# Side-chain swaps in a minibinder against an Oxalobacteraceae restriction endonuclease

The binder covered a surface of helices and loops where hydrophobic side chains lay among several arginines. This surface belonged to a restriction endonuclease from Oxalobacteraceae, possibly represented here by a single domain. All structures and binding effects were computed, and none were measured.

Target sequence: MSLKKLRQLRRQAFEKQNHLCYYCKLPMWEQDQQQFARGQGVPARLVKYGRCTAEHLVARKDGGRDLPENIVAACLWCNASRHRGRQHCAPDPTAYKTRVSQLVGQGIWHPVIASKLARALT

Starting binder, 79 residues: SDKFDQEFQDELDKIAKGASSEERSYIKAYKKIKKAIKKAIKKLEKEGSKEAKVEAEDLYFALPILHFFKEFIILIFEN

Predicted starting complex, target first:
Amino acid sequence: MSLKKLRQLRRQAFEKQNHLCYYCKLPMWEQDQQQFARGQGVPARLVKYGRCTAEHLVARKDGGRDLPENIVAACLWCNASRHRGRQHCAPDPTAYKTRVSQLVGQGIWHPVIASKLARALT
Amino acid sequence: SDKFDQEFQDELDKIAKGASSEERSYIKAYKKIKKAIKKAIKKLEKEGSKEAKVEAEDLYFALPILHFFKEFIILIFEN
């Protein structure tokens, strides 16, 4: 297993997903954070949450492998929120995707959305 | 996981340093609520029942939602 292979799998997923997060469907960036910040109209401190990451549908700690069927492209926000600080396995990826989609539809999930909402109200 | 949280804390501390009294009050409340949610999750996971695990999962989602509202409020003050 190599970082080069994982990066290739992430890039393949990123392209297949039209540069949109697997879970929240918001745009992601791989390289150019400044272009992303300008394009999305967000402050520099929030740009990191749109960074494209390799998301393991089955987490490595749960036996997930670096294979095309187990790797999707997810933004840092969705990836971290699914995995961080949990004592048990990460939530089922389909259930997580459904719940994230509901929250995005309500406009209350992603810091980039918070930024757009704040600008609209001010 | 802990590194991700530490980056959030460092960012909040920077913002609070330059913030108005009103902004500092909101940031303080956010930190207090976040701490309470994390404490509740820890308690529920220690209990370990099916019901406690379901409730803990809902609280895990409350953390990013709380962060969303914190960012929204800070951006209102910045504009």

The binder's third helix made most of the contacts, running from target R86 and R99, past W77 and W109, to the helical stretch around A118. Its first helix reached target R45, K48 and R84. Each mutant was built on the running best and compared with it. Swaps always refer to binder residues.

## F72L

Binder F72, in the third helix, lay against target L117, A118 and L121. The binder carrying F72L was predicted to outperform the starting design, and it became the running best.

Leucine gave up target L121 but reached A114, as did binder L75. Binder F4 and F68 lost touch with target W77 and G107, respectively. The smaller side chain probably let this end of the helix settle closer to the target's alanines.

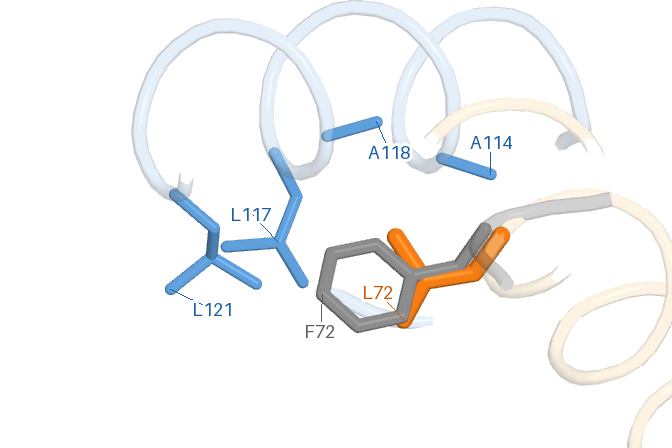
F72L beside target A114, L117, A118 and L121, with the old side chain gray, the new one orange and target residues blue. In every panel, a dashed line is a polar contact in that particular model; the text counts only contacts that most of the models share.

## D5Q/E57Q

In the running best, binder D5 only grazed target R84, while E57 formed a salt bridge with target R86. The computed call for D5Q/E57Q was flat binding, and the pair was set aside.

Q5 brushed target Q106, and Q57 hydrogen-bonded to the backbone of target C89 and touched P91. Binder Y60 lost its hydrogen bond to target G85 and moved from R86 toward R84. The new contacts may have compensated for the lost bridge.

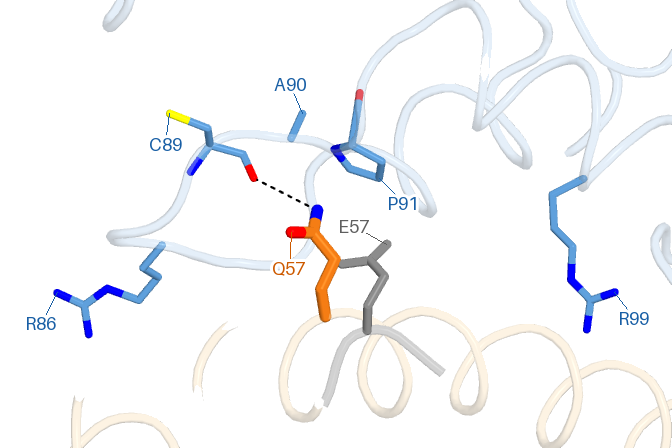
E57Q with target R86, C89, P91 and R99.

## N79Q

The binder's C-terminal N79 rested on target T122. Were the binder to take on N79Q, the predicted result would be no real change in binding, so asparagine stayed. The longer amide kept the same contact, suggesting that this edge of the interface had room for either.

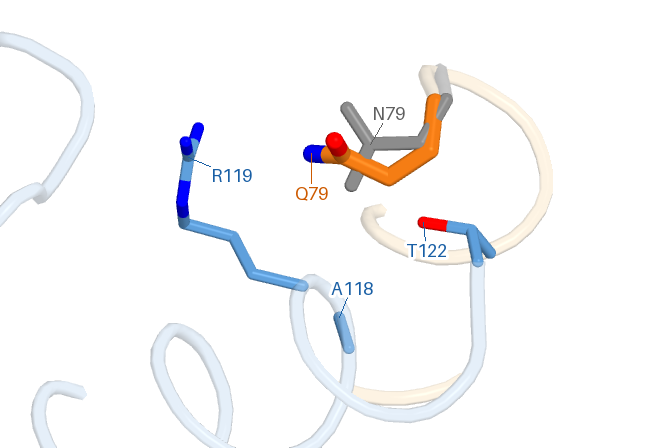
N79Q with target A118, R119 and T122.

## P64V/L75Y

Binder P64 sat against target W77, S81 and W109, and L75 filled a patch formed by target P43, L46, A114, S115 and A118. Engineered into the running best, P64V/L75Y loosened predicted binding and was rejected.

Valine lost target S81. Tyrosine reached target R119 but left L46 and A114, and binder I76 came away from A118. The ring may have been too large for leucine's place, although valine could have shared the blame.

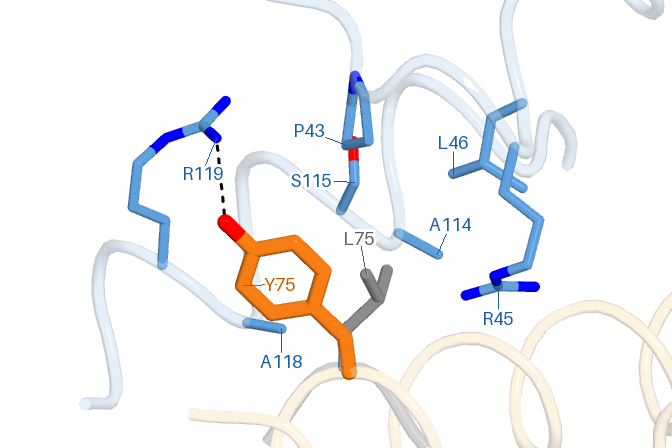
L75Y with target P43, L46, A114, S115, A118 and R119.

## Y60F/L75E

Binder Y60 touched target G85 and R86 and hydrogen-bonded to the G85 backbone, while L75 occupied the patch between target L46 and A118. Y60F/L75E registered as a large predicted regression and was dropped.

The mutant could not be placed reliably on the target. Putting a carboxylate in a mostly nonpolar patch was a plausible cause, but the tyrosine hydroxyl was removed at the same time.

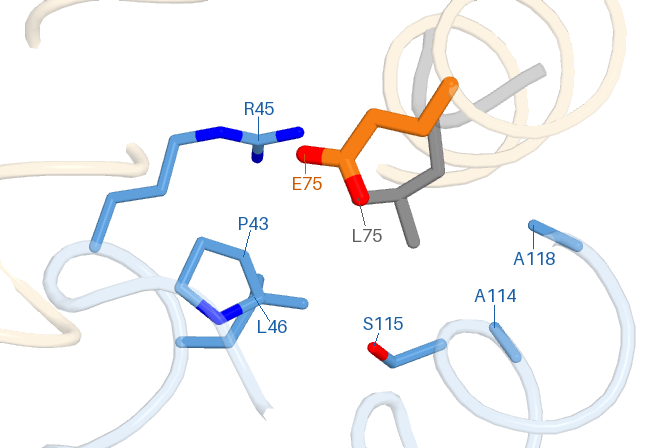
L75E laid onto the earlier design's pose, near target P43, L46, A114 and A118.

## E57K

Binder E57, early in the third helix, paired with target R86. Owing to E57K, the modelled complex weakened sharply, and glutamate was retained.

Lysine found no lasting partner. Binder D58 also lost its salt bridge to target R99, and Y60 lost R86 and the hydrogen bond to G85. Since neutral glutamine had been tolerated here in a double swap, repulsion from the arginines was a likelier explanation than the missing bridge alone.

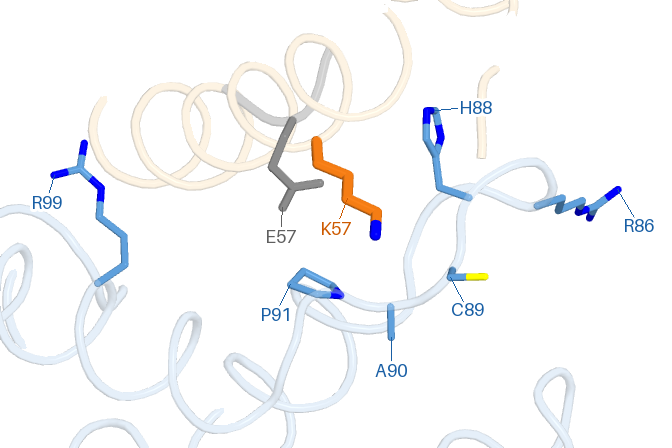
E57K with target R86, H88, P91 and R99.

## I76N

Binder I76, near the end of the third helix, leaned on target A118 and T122. The binder carrying I76N was predicted to underperform the running best by a wide margin and was discarded.

Asparagine held no persistent contact, and a distant salt bridge gained between binder D5 and target R84 did not make up for it. This position appeared to need a nonpolar side chain to cover the target helix.

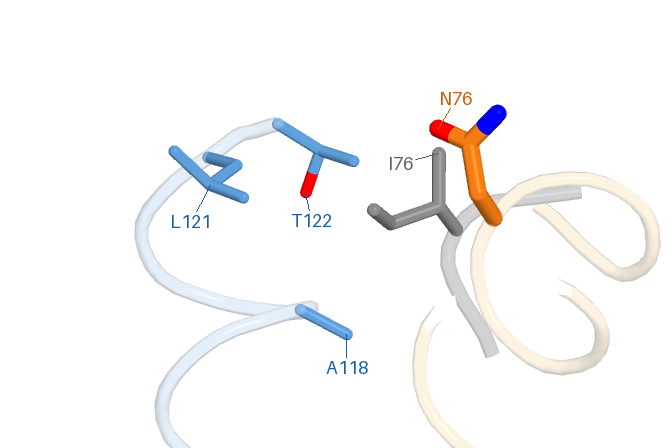
I76N with target A118, L121 and T122.

## F4L/H67Q

Binder F4, in the first helix, touched target A80 and R84, and H67, in the third, lay on target W77. The computed call for F4L/H67Q was that binding went up, and both swaps joined the running best.

Leucine shifted to target L76, and binder D5 settled against R84. Glutamine kept W77 and added a hydrogen bond to target Y49. Its flexible amide may have reached that tyrosine more readily than histidine could, but this mutant alone did not separate the swaps.

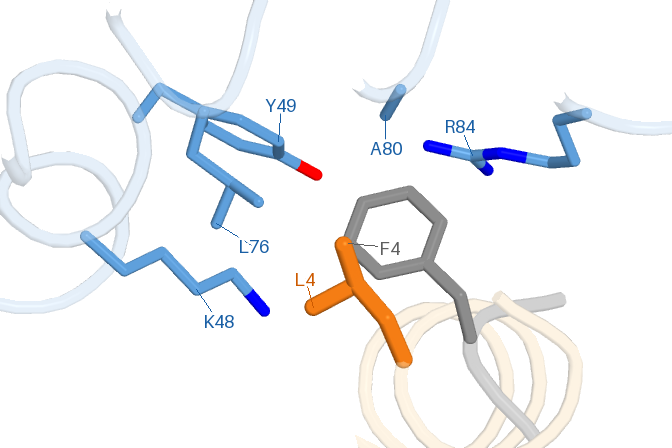
F4L with target Y49, L76, A80 and R84.

## L4F

Binder L4 now rested on target L76. With L4F restoring the original residue, the expected result was essentially no change in binding, and leucine remained.

Phenylalanine touched target L76 and A80. Either hydrophobic residue seemed adequate, which pointed to H67Q as the main source of the preceding gain.

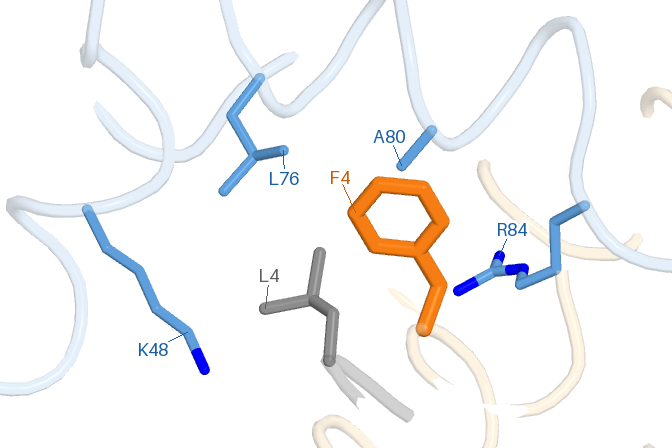
L4F with target K48, L76, A80 and R84.

## Y60L/F68Y

Binder Y60 touched target R86 and hydrogen-bonded to G85, and F68 nestled among target I108, W109, H110, I113 and A114. Engineered into the running best, Y60L/F68Y greatly loosened predicted binding and was not kept.

No dependable bound arrangement emerged. A hydroxyl at position 68 may have crowded a snug, largely hydrophobic site, or the loss of the ring and hydroxyl at position 60 may have released the target loop.

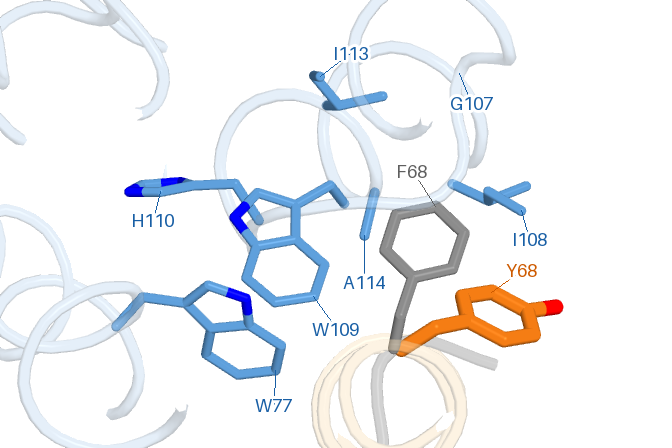
F68Y laid onto the earlier design's pose, near target W77, I108, W109, H110, I113 and A114.

## D5S/F68D

Binder D5 formed a salt bridge with target R84, and F68 filled the site beside target W109 and I113. D5S/F68D came out as a severe predicted regression and was abandoned.

Its position on the target was uncertain. Replacing a large ring with a short, charged side chain was the likelier cause, since glutamine at position 5 had been tolerated, although neither swap was tested alone.

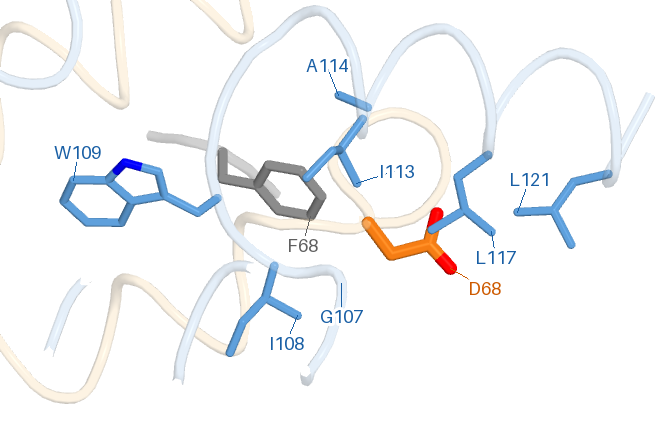
F68D laid onto the earlier design's pose, near target I108, W109, I113 and A114.

## P64G/F69Y

Binder P64 contacted target S81 and W109, and F69 lay against target I108. With P64G/F69Y, the modelled complex held about as well as before, and the running best was unchanged.

Glycine only skimmed target W77 and W109, tyrosine only skimmed I108, and binder E57 gained target P91. The thinner packing had little apparent cost, so neither original side chain seemed essential.

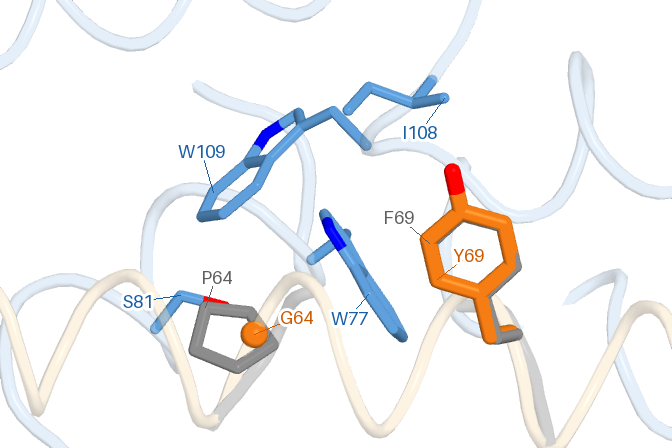
P64G/F69Y with target W77, S81, I108 and W109.

## E45Q/L75A

Binder E45, in the second helix, touched target H88, while L75 spanned target P43, L46 and the stretch around A114. The binder carrying E45Q/L75A was predicted to fall far short of the running best and was rejected.

Its binding mode could not be established with confidence. Alanine was probably too short to fill the patch, though neutralizing binder E45 may also have mattered.

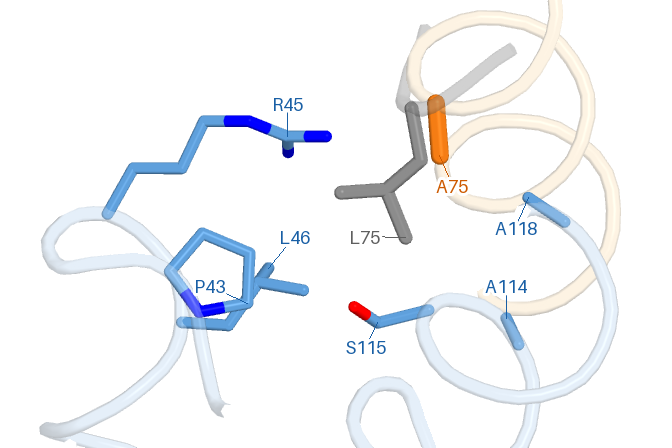
L75A with target P43, L46, A114, S115 and A118.

## F68V/I76V

Binder F68 reached from target I108 through to A114, and I76 covered target A118 and T122. The computed call for F68V/I76V was that binding went down, so neither swap was carried forward.

V68 kept target I108, W109 and H110 and gained W77, but lost I113 and A114. V76 lost target T122. Binder L75 also left A114, and Y60 lost its hydrogen bond. Both valines were nonpolar, but one or both were probably too small.

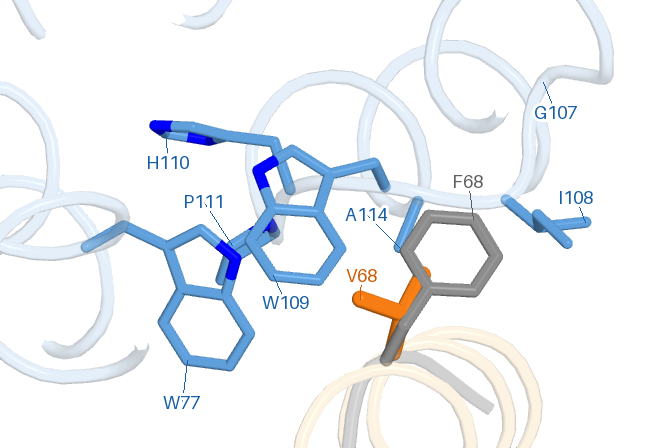
F68V with target W77, I108, W109, H110 and A114.

## L75P

Binder L75 connected the target's P43 and L46 with its A114, S115 and A118. Were the binder to take on L75P, the predicted result would be a major loss of binding, and leucine was kept.

No trustworthy complex was obtained. Proline offers less reach and lacks the backbone NH needed for helical hydrogen bonding, so it probably both emptied the patch and distorted the helix end.

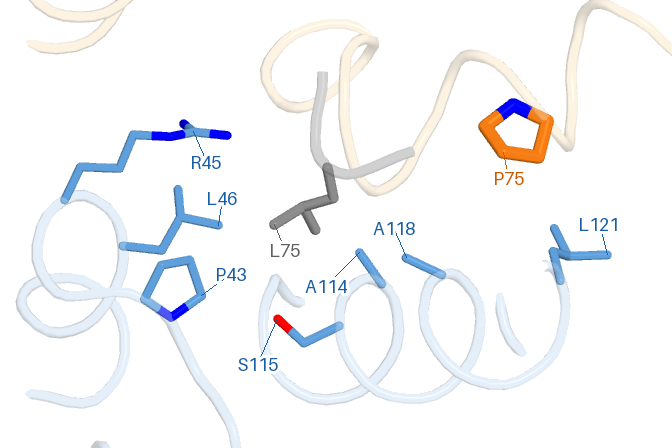
L75P laid onto the earlier design's pose, near target P43, L46, A114 and A118.

## E23L/K70M

Neither binder E23, in the second helix, nor K70, in the third, made consistent contact with the target. Engineered into the running best, E23L/K70M tightened predicted binding greatly, and both swaps were adopted.

The new residues also stayed clear of the target. Elsewhere, binder L4 gained target Y49, L63 gained R84, and E7 formed a salt bridge with K48. Binder I15 and E71 lost packing against target R45 and L46, respectively, and Y60 lost its hydrogen bond to G85.

These shifts did not clearly explain so large a gain. K70 had been near target R45 in the starting design, so removing its charge may have eased repulsion. Better packing within the binder was also possible, and neither swap was isolated.

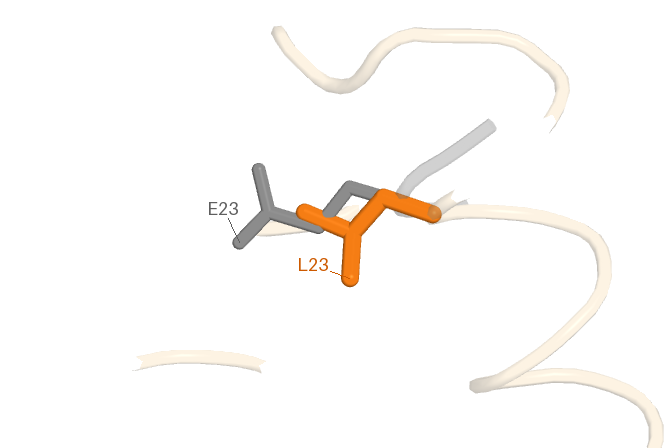
E23L, with no target residue close enough to be drawn.

## E71Q

Binder E71 formed a salt bridge with target R45 and a hydrogen bond with Y49. E71Q registered as no appreciable predicted change, and glutamate stayed.

Glutamine hydrogen-bonded to R45 but lost Y49, and binder E11 no longer lay against R45. A neutral partner apparently sufficed, perhaps because binder E78 remained available to pair with the arginine.

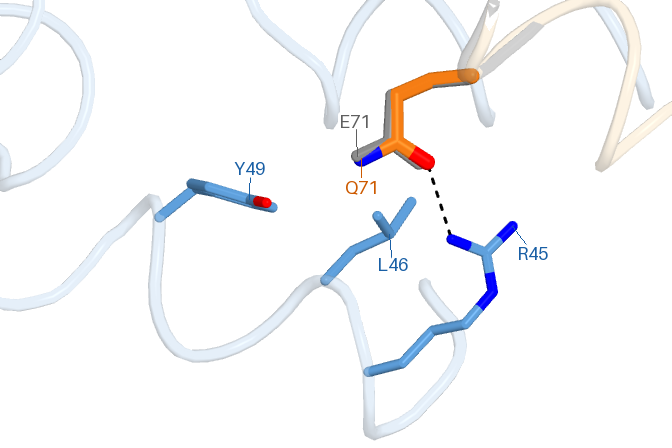
E71Q with target R45, L46 and Y49.

## D5E/E78D

Binder D5 and E78 formed salt bridges with target R84 and R45, respectively. With D5E/E78D, the modelled complex stayed about as strong, and the pair was not adopted.

E5 preserved the bridge to R84, while the shorter D78 no longer held R45. That bridge seemed dispensable, possibly because binder E71 could still serve the same arginine.

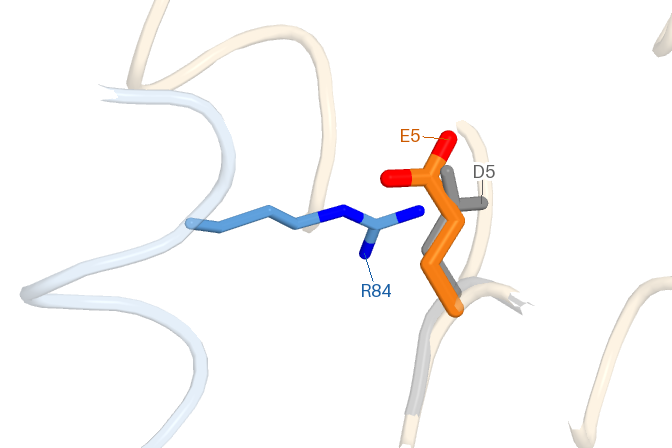
D5E with target R84.

## Final design

The best design overall carried F4L/E23L/H67Q/K70M/F72L. It was predicted to bind far better than the starting design, with a confidently modelled interface.

Final binder: SDKLDQEFQDELDKIAKGASSELRSYIKAYKKIKKAIKKAIKKLEKEGSKEAKVEAEDLYFALPILQFFMELIILIFEN

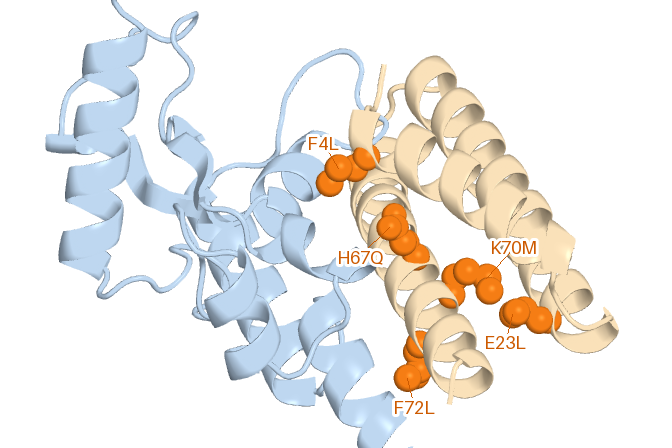
The whole final complex, with the target pale blue, the binder pale orange and side chains that differ from the start as orange spheres.

## What the target wanted from a binder

The predictions favored a helix with well-fitted hydrophobic side chains: phenylalanine at binder position 68 beside target W109 and I113, leucines at 72 and 75 around target A114 and A118, and isoleucine at 76 against A118 and T122. Every mutant that altered 68, 75 or 76 fared worse, though most carried a second swap. Bigger was not always better, since leucine beat phenylalanine at 72. Binder F61 and Y60 also lay in the interface, but F61 was never varied and Y60 only in pairs.

Around this core, the predictions favored acidic or neutral polar residues facing the target's arginines, and glutamine at binder 67 to hydrogen-bond with target Y49. Individual salt bridges appeared expendable, and binder positions 4, 5, 64, 69, 71, 78 and 79 allowed some variation. L23 and M70 were favored as a pair despite making no direct contact.

The clearest things to avoid were a positive charge at binder 57, proline at 75 and a small polar residue at 76. With less certainty, the predictions also argued against charged, undersized or oversized side chains at 68 and 75.